How can one protein surface suit a site that mixes water-shy side chains with charges of both signs? That is the problem posed by this target, a bacterial protein annotated as containing a TonB-dependent receptor-like beta-barrel domain, where leucines and tyrosines lie among lysines, arginines and aspartates.

Target sequence: MENENLRTKHDIYVGSVGTDQLEQNFNIGYGFKYDDLDYYLLKLWPLPGITYYLGKNREGDRYTVFSKILTEGSGVRLQNPIGYGVLRPDLKDYIEICLRFPKQRIYMSLYPTR

Starting binder, a 118-residue nanobody: QVQLVESGGGLVQAGGSLRLSCVVSGSTISDFTLGWYRQAPGKQRELVAAIYPGGDEYYVDSVKGRFTISKDNAKKTVYLQMNSLKPEDTADYFCNLERRFPGRINVWGQGTQVTVSS

A model of the two together, with the target as the first chain:
């Protein structure tokens, strides 16, 4: 409970969108968000050794999936967009992520697992 | 038992600002989705803004760029900073604390009225 300085882990699924929930879902990876970072690291089991980065667009409520991160000094830049994510009010528990490679719609839970 | 008490509503001129506060008692807030909803006369209650346990924020299109949700886990308080207010923002504003997993928890405050005059 007092682990505010730890990363949070979020399940990522494929599945079918129902009325207001995800149905027939299968876990295919995790998103990780470390304290003080404004992006998630996406680790998908079909793509071992590859990390994607889910960053929020500061000009809107849309997310972009990037394949590259640069760290320089105290800053971080996410590069090479390969998808996007959206928060849908009709699917409140998930970010819907649409990847161009692999071409796939996936869903990251907004509720951390432990 | 968990209770939510809103404050900060009132009458304001168009273009003005208000800051709503919601104090939560009887629970911590870090593992919950915290939301602000509003209901204008004759309309259904709509979600205005939410902050999720991981820090992600949702805003309805009509308030993007003008409203900011935030929280202070230590003070068990959720805020809604409302800038550039319009008459269309006139409504009763309700704080909500929700957790859908594990076990459903859904608690509402009593509401605070915001009136924006032209």

All structures and binding outcomes here are computed, not measured. Numbering runs sequentially along each chain, without an antibody scheme. Each step alters the parent sequence, meaning the best binder so far, in its binding loops, CDR1 to CDR3.

Step 1. True or false: changing Asp56 to Trp and Tyr58 to Arg in CDR2, with Phe101 to Lys in CDR3, strengthens predicted binding?

Result: True, and all three changes are kept. Trp56 retains the aspartate's hydrogen bond to target Tyr40 and extends its packing to target Leu54, Lys56, Tyr63 and Ile95, a largely nonpolar patch that plausibly suits a broad ring. Arg58 adds hydrogen bonds to the target backbone at Leu87 and Arg88. Position 101 has no steady contact either way.

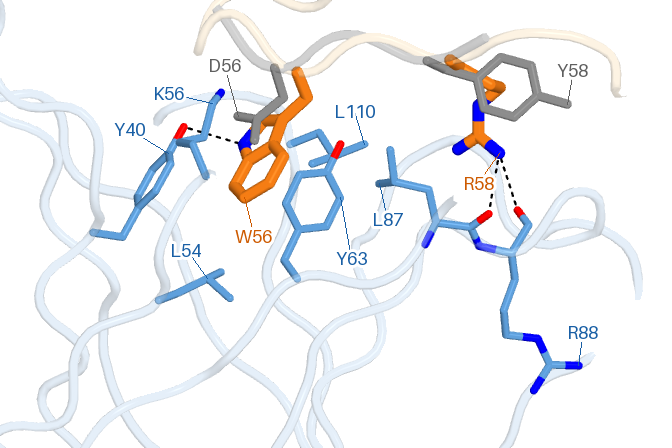
Asp56 to Trp and Tyr58 to Arg, with old side chains gray, new ones orange, and target residues including Tyr40, Tyr63 and Leu87 blue. Only one of the repeated predictions is pictured each time, with dashes for its possible hydrogen bonds; the text counts only contacts that most of the models share.

Step 2. Should Gly54 to Ser in CDR2, with Arg99 to Lys in CDR3, count as a predicted gain in binding?

Result: No, it is a loss. The backbone hydrogen bond from position 54 switches from target Lys56 to Tyr40, and binder Arg58 loses its bond to target Leu87, suggesting that CDR2 sits differently. Lys99 gives up a faint contact with target Tyr111.

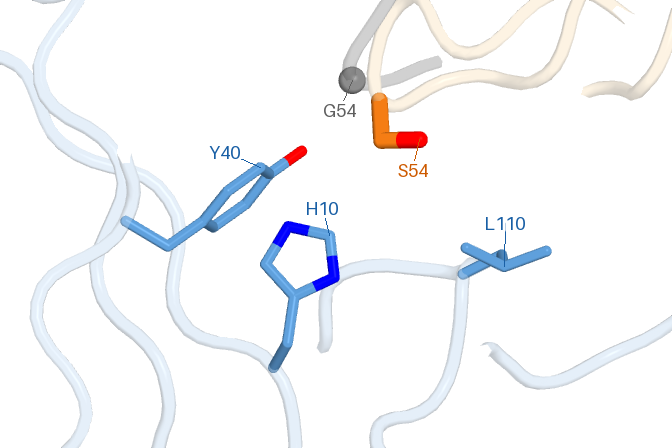
Gly54 to Ser near target His10, Tyr40 and Leu110.

Step 3. How is a variant with Gly54 to Ala and Gly55 to Arg in CDR2 expected to bind, compared with the parent sequence?

Result: About equally, so the parent sequence stays. Ala54 preserves the backbone bond to target Lys56, which Arg55, like the glycine, only grazes. Binder Arg58 loses contact with target Leu87 at no evident net cost.

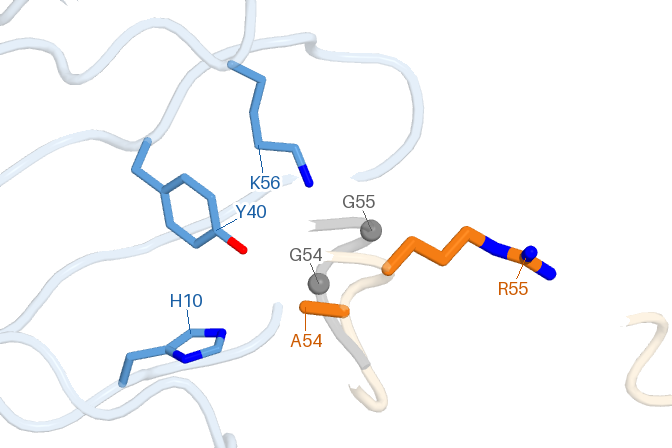
Gly54 to Ala and Gly55 to Arg near target Tyr40 and Lys56.

Step 4. True or false: changing Gly55 to Ala and Glu57 to Lys in CDR2 tightens modelled binding?

Result: False; it is far weaker, with no reliable placement of the binder. Both original residues touch the target only lightly. Lys57 may be repelled by nearby target Arg58, though Ala55 could also contribute.

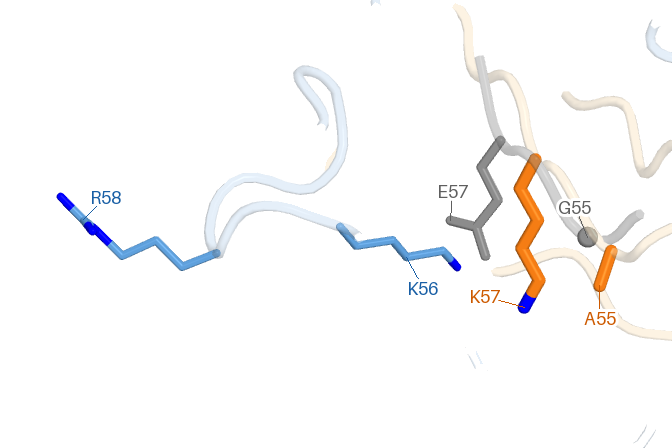
Glu57 to Lys and Gly55 to Ala near target Lys56 and Arg58.

Step 5. Is Asp31 to Glu in CDR1, with Tyr52 to Met in CDR2, a predicted gain?

Result: No, modelled binding weakens. Glu31 loses the aspartate's salt bridge to target Arg114. Met52 still rests against target Leu110, but the tyrosine's hydrogen bond to the backbone of target Lys92 is gone.

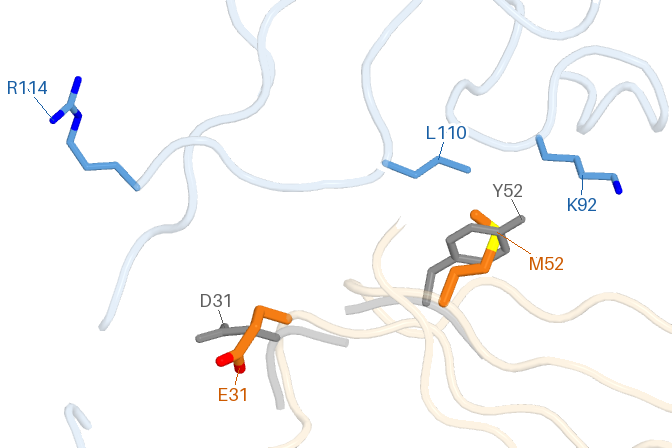
Tyr52 to Met and Asp31 to Glu near target Lys92, Leu110 and Arg114.

Step 6. How does computed binding compare after changing Thr33 to Val in CDR1 and Trp56 to Ala in CDR2?

Result: It is far weaker, and the complex is uncertain. Valine lacks the hydroxyl of Thr33, which hydrogen-bonds to target Tyr111. Alanine cannot cover the patch beneath Trp56, probably the greater loss.

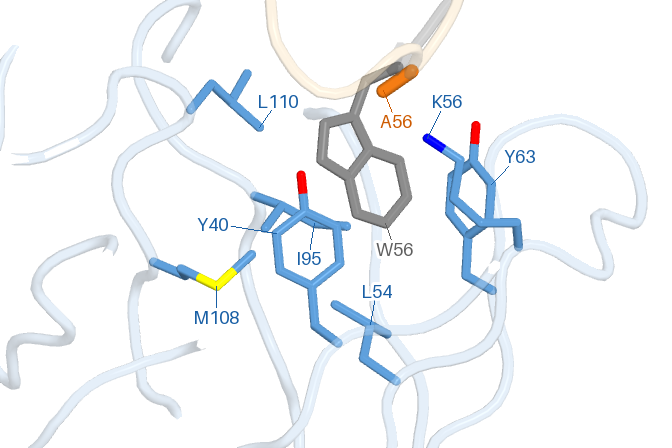
Trp56 to Ala, laid onto the parent's pose, near target Tyr40, Leu54, Tyr63 and Ile95.

Step 7. True or false: changing Gly55 to Pro and Arg58 to Gly in CDR2 improves predicted binding?

Result: False; it falls sharply, leaving no dependable pose. Glycine removes the side chain that reaches the backbone of target Leu87 and Arg88, while proline may force the loop into an unsuitable shape.

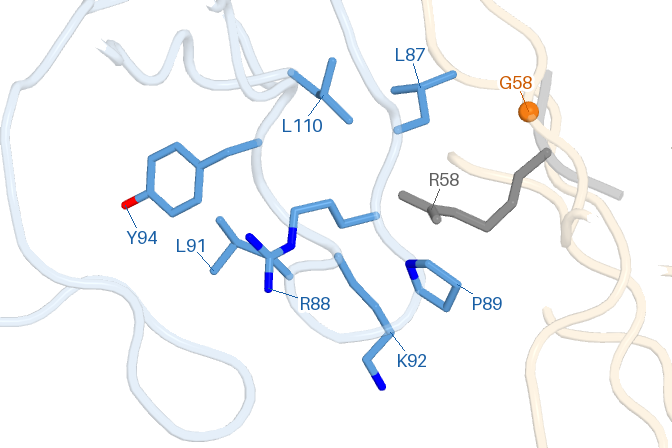
Arg58 to Gly near target Leu87, Arg88 and Pro89.

Step 8. Do Tyr52 to Trp, Pro53 to Met and Glu57 to Val, all in CDR2, add up to a predicted gain?

Result: No, they bring a large loss and no trustworthy structure. In the parent sequence, Tyr52 meets target Lys92 and Leu110, and Pro53 lies against target Tyr111 and Pro112. Bulkier replacements may not fit, but no single change can be blamed.

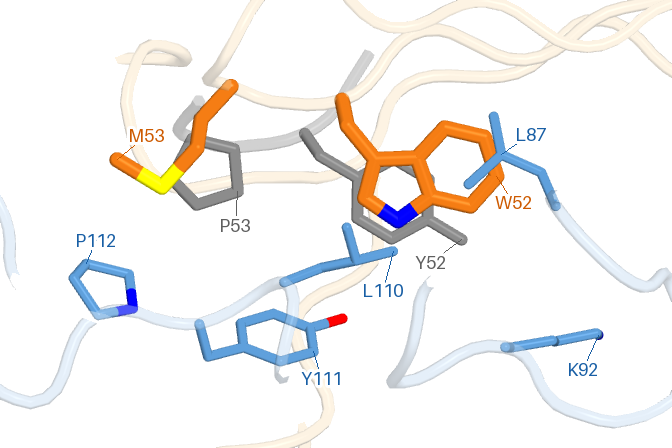
Tyr52 to Trp and Pro53 to Met near target Lys92, Leu110 and Tyr111.

Step 9. How is the binder expected to fare with Trp56 to Gly and Arg58 to Tyr in CDR2?

Result: Far worse, with no clear binding mode. Tyr58 is compatible with a defined interface in the starting design, so suspicion falls mainly on stripping the tryptophan ring from the patch around target Tyr40.

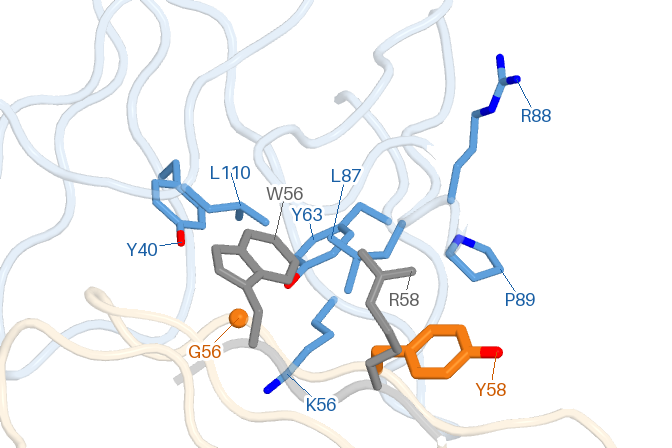
Trp56 to Gly and Arg58 to Tyr near target Tyr40, Tyr63 and Leu87.

Step 10. True or false: changing Gly55 to Ser and Trp56 to Tyr in CDR2 strengthens computed binding?

Result: False; it weakens greatly, and the binder's position is unresolved. Tyrosine's smaller ring and polar tip may match target Leu54 and Ile95 poorly, although the serine's effect cannot be separated.

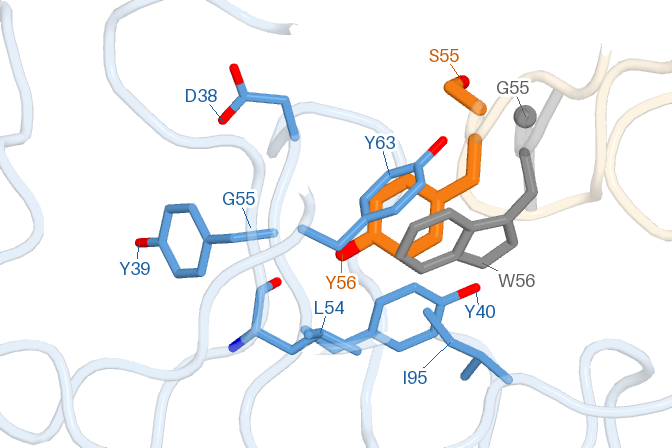
Trp56 to Tyr and Gly55 to Ser near target Tyr40, Leu54 and Ile95.

Step 11. Should Glu98 to Tyr, Arg99 to Trp and Arg100 to Leu in CDR3 be considered a predicted gain?

Result: No, modelled binding declines. Trp99 settles against target Tyr111, but Tyr98 makes only glancing contacts, and Leu100 forfeits salt bridges to target Asp20 and Asp93. The added packing apparently fails to replace that charge pairing.

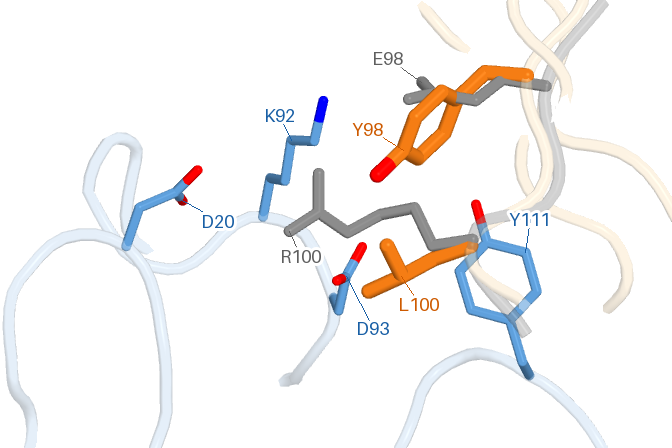
Arg100 to Leu and Glu98 to Tyr near target Asp20, Lys92 and Asp93.

Step 12. How does predicted binding respond to Thr33 to Arg in CDR1, with Pro53 to Val and Gly55 to Asp in CDR2?

Result: It tightens, and this becomes the parent sequence. Arg33 trades a hydrogen bond to target Tyr111 for packing against target Lys92. Val53 contacts target Leu110 in place of Pro112, keeping Tyr111, while Asp55 only brushes target Lys56. Binder Tyr52 and Trp56 each lose a hydrogen bond, but Tyr52 now lies against target Leu87 and Lys92, so better packing may explain the gain.

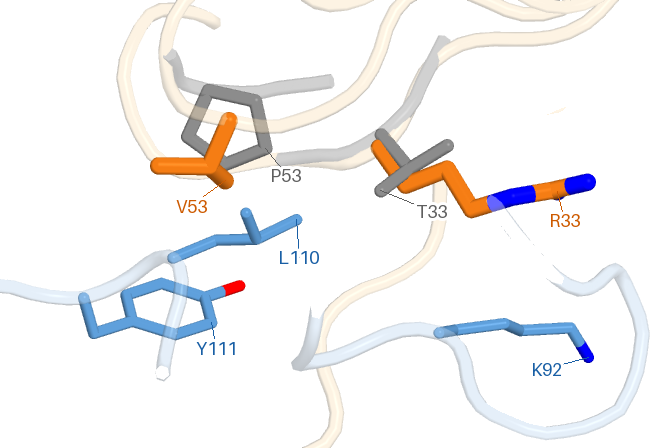
Pro53 to Val and Thr33 to Arg near target Lys92, Leu110 and Tyr111, with the old binder laid onto the new pose.

Step 13. True or false: changing Val53 to Ala in CDR2 and Arg99 to Glu in CDR3 improves modelled binding?

Result: False; it weakens, and the binder shifts. Ala53 contacts target Pro112 instead of Leu110 and Tyr111, and binder Arg33 and Tyr52 lose some packing. Position 99 remains marginal, so the smaller side chain at 53 is the likelier cause.

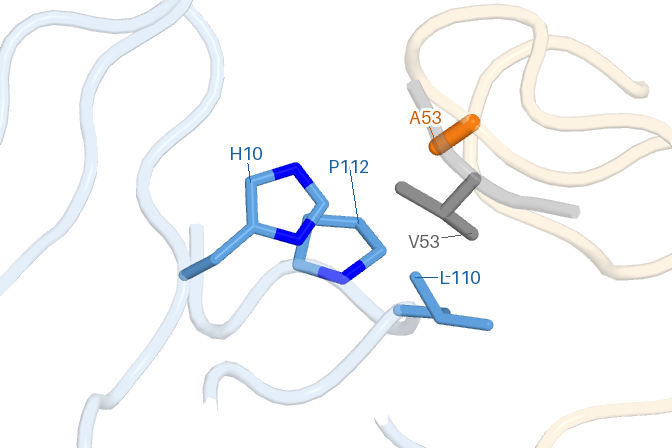
Val53 to Ala near target Leu110 and Pro112, with the old binder laid onto the new pose.

Step 14. Is Gly54 to Arg with Tyr59 to Thr, both in CDR2, expected to gain binding?

Result: No, the predicted loss is large, and no convincing complex forms. Arginine may crowd the spot where the backbone of Gly54 bonds to target Lys56, and threonine removes the ring lying against target Arg58.

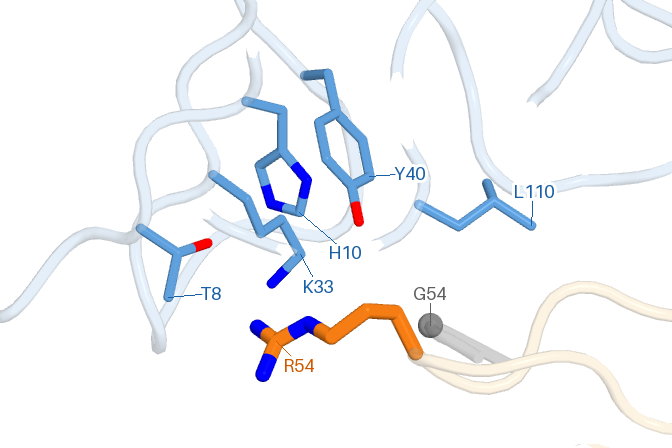
Gly54 to Arg near target His10, Lys33 and Tyr40.

Step 15. How does a variant with Glu57 to Phe in CDR2 and Gly103 to Lys in CDR3 compare with the parent sequence?

Result: It is predicted to bind more tightly, and both changes carry forward. Phe57 replaces a salt bridge to target Arg58 with packing, plausibly because aromatic faces suit arginine's flat cation. Its backbone bond to target Tyr63 persists, and binder Tyr52 gains a hydrogen bond to the backbone of target Arg88. Position 103 still makes no lasting contact.

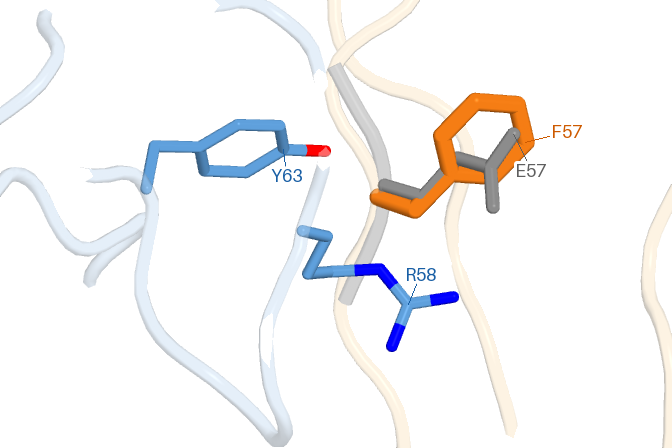
Glu57 to Phe near target Arg58 and Tyr63.

Step 16. True or false: changing Glu98 to Trp and Ile105 to Glu in CDR3 strengthens predicted binding?

Result: True, by a large margin, and both changes are kept. Trp98 gives up a salt bridge to target Lys92 but lies against both it and target Asp93, and removes a negative charge near target Asp20. That packing and relief may drive the gain, since position 105 has no steady contact before or after. Elsewhere, framework Leu47 meets target Pro89, and binder Arg58 pairs with target Asp61.

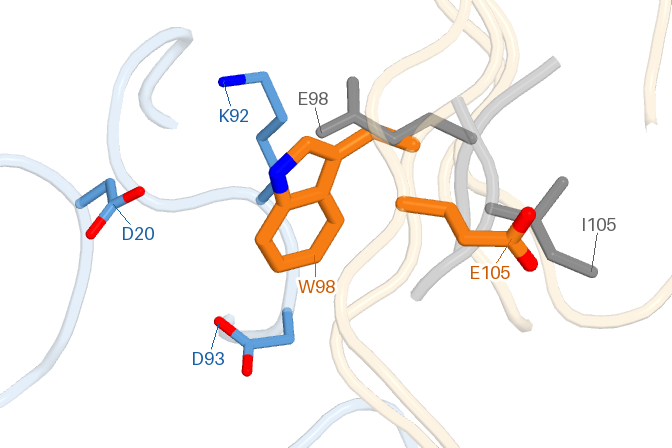
Glu98 to Trp and Ile105 to Glu, shown with target Asp20, Lys92 and Asp93.

Step 17. Should Tyr52 to Leu in CDR2, with Arg104 to Ser in CDR3, count as a predicted gain?

Result: No, modelled binding drops steeply and the pose is uncertain. Leucine lacks both the ring that meets target Leu87, Lys92 and Leu110 and a hydroxyl to bond with target Arg88. Serine cannot keep Arg104's salt bridge to target Asp20. Either loss could matter.

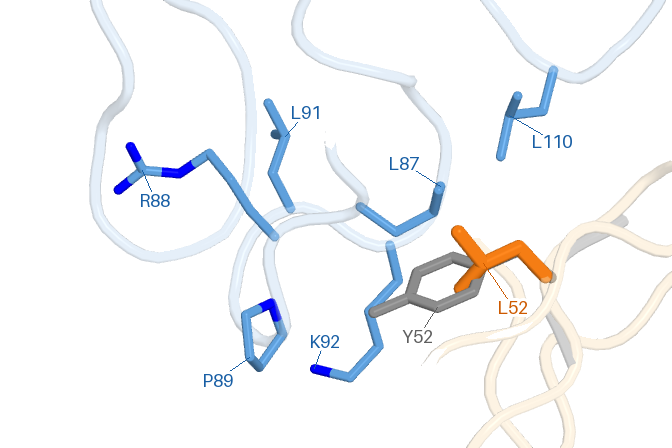
Tyr52 to Leu, laid onto the parent's pose, near target Leu87, Arg88 and Lys92.

Step 18. What happens to computed binding with Tyr52 to Ala, Asp55 to Pro and Tyr59 to Trp in CDR2?

Result: It becomes far weaker, without a reliable structure. Ala52 probably leaves a gap, proline may disturb the backbone bond from position 55 to target Lys56, and Trp59 may fit target Arg58 differently.

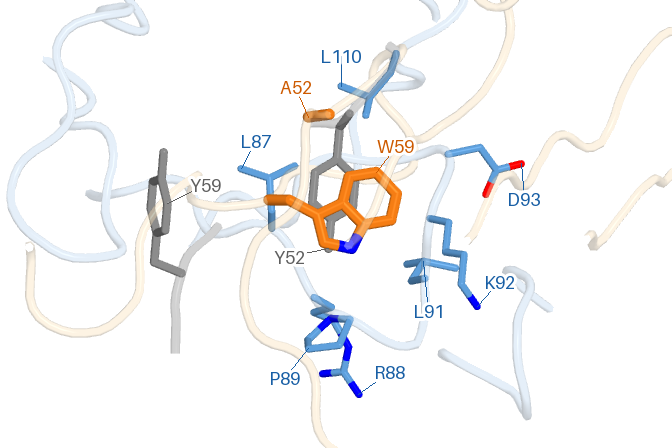
Tyr52 to Ala and Tyr59 to Trp, laid onto the parent's pose, with target Leu87, Lys92 and Leu110.

Step 19. True or false: changing Phe57 to Asp and Arg58 to Asn in CDR2 tightens predicted binding?

Result: False; it weakens. Asp57 restores a salt bridge to target Arg58 at the expense of ring packing. Asn58 seems too short for the arginine's roles, losing the salt bridge to target Asp61, the bond to target Leu87 and the packing against target Pro89.

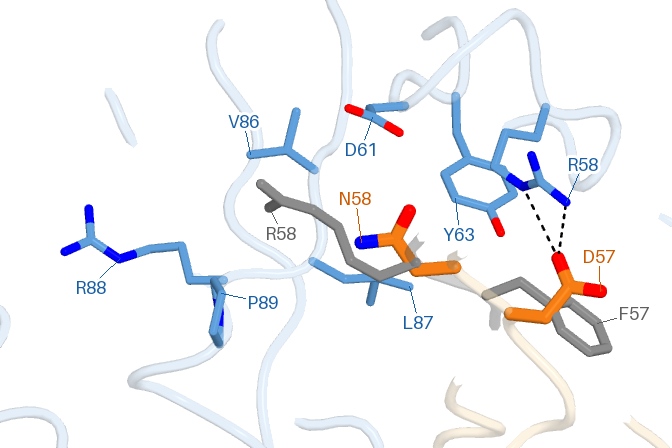
Phe57 to Asp and Arg58 to Asn near target Arg58, Asp61 and Leu87.

The best design comes from step 16 and also carries the changes of steps 1, 12 and 15. It is predicted to bind far better than the start, through a confidently modelled interface.

Final sequence: QVQLVESGGGLVQAGGSLRLSCVVSGSTISDFRLGWYRQAPGKQRELVAAIYVGDWFRYVDSVKGRFTISKDNAKKTVYLQMNSLKPEDTADYFCNLWRRKPKRENVWGQGTQVTVSS

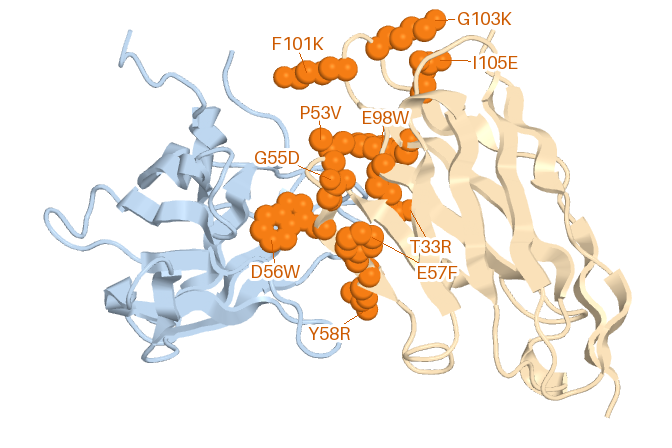
The final complex, with the target pale blue, the binder pale orange, and side chains that differ from the start as orange spheres.

The predictions favor an interface built around the binder's CDR2: Trp56 on the patch of target Tyr40, Leu54, Tyr63 and Ile95, Tyr52 supplying a ring and a hydrogen bond, and nonpolar Val53 against target Leu110 and Tyr111. Aromatic residues at 57 and 59 meet target Arg58, while the binder's long, positive Arg58 reaches target Asp61 and Leu87. In CDR3, they favor Trp98 against target Lys92 and Asp93, with arginines at 100 and 104 for target Asp93 and Asp20.

They argue against shrinking Trp56, Val53 or Arg58 of the binder, replacing Tyr52, placing bulk at 54, proline at 55 or lysine at 57, and removing those CDR3 arginines. Because every step combines changes, each of these single-position preferences remains an inference.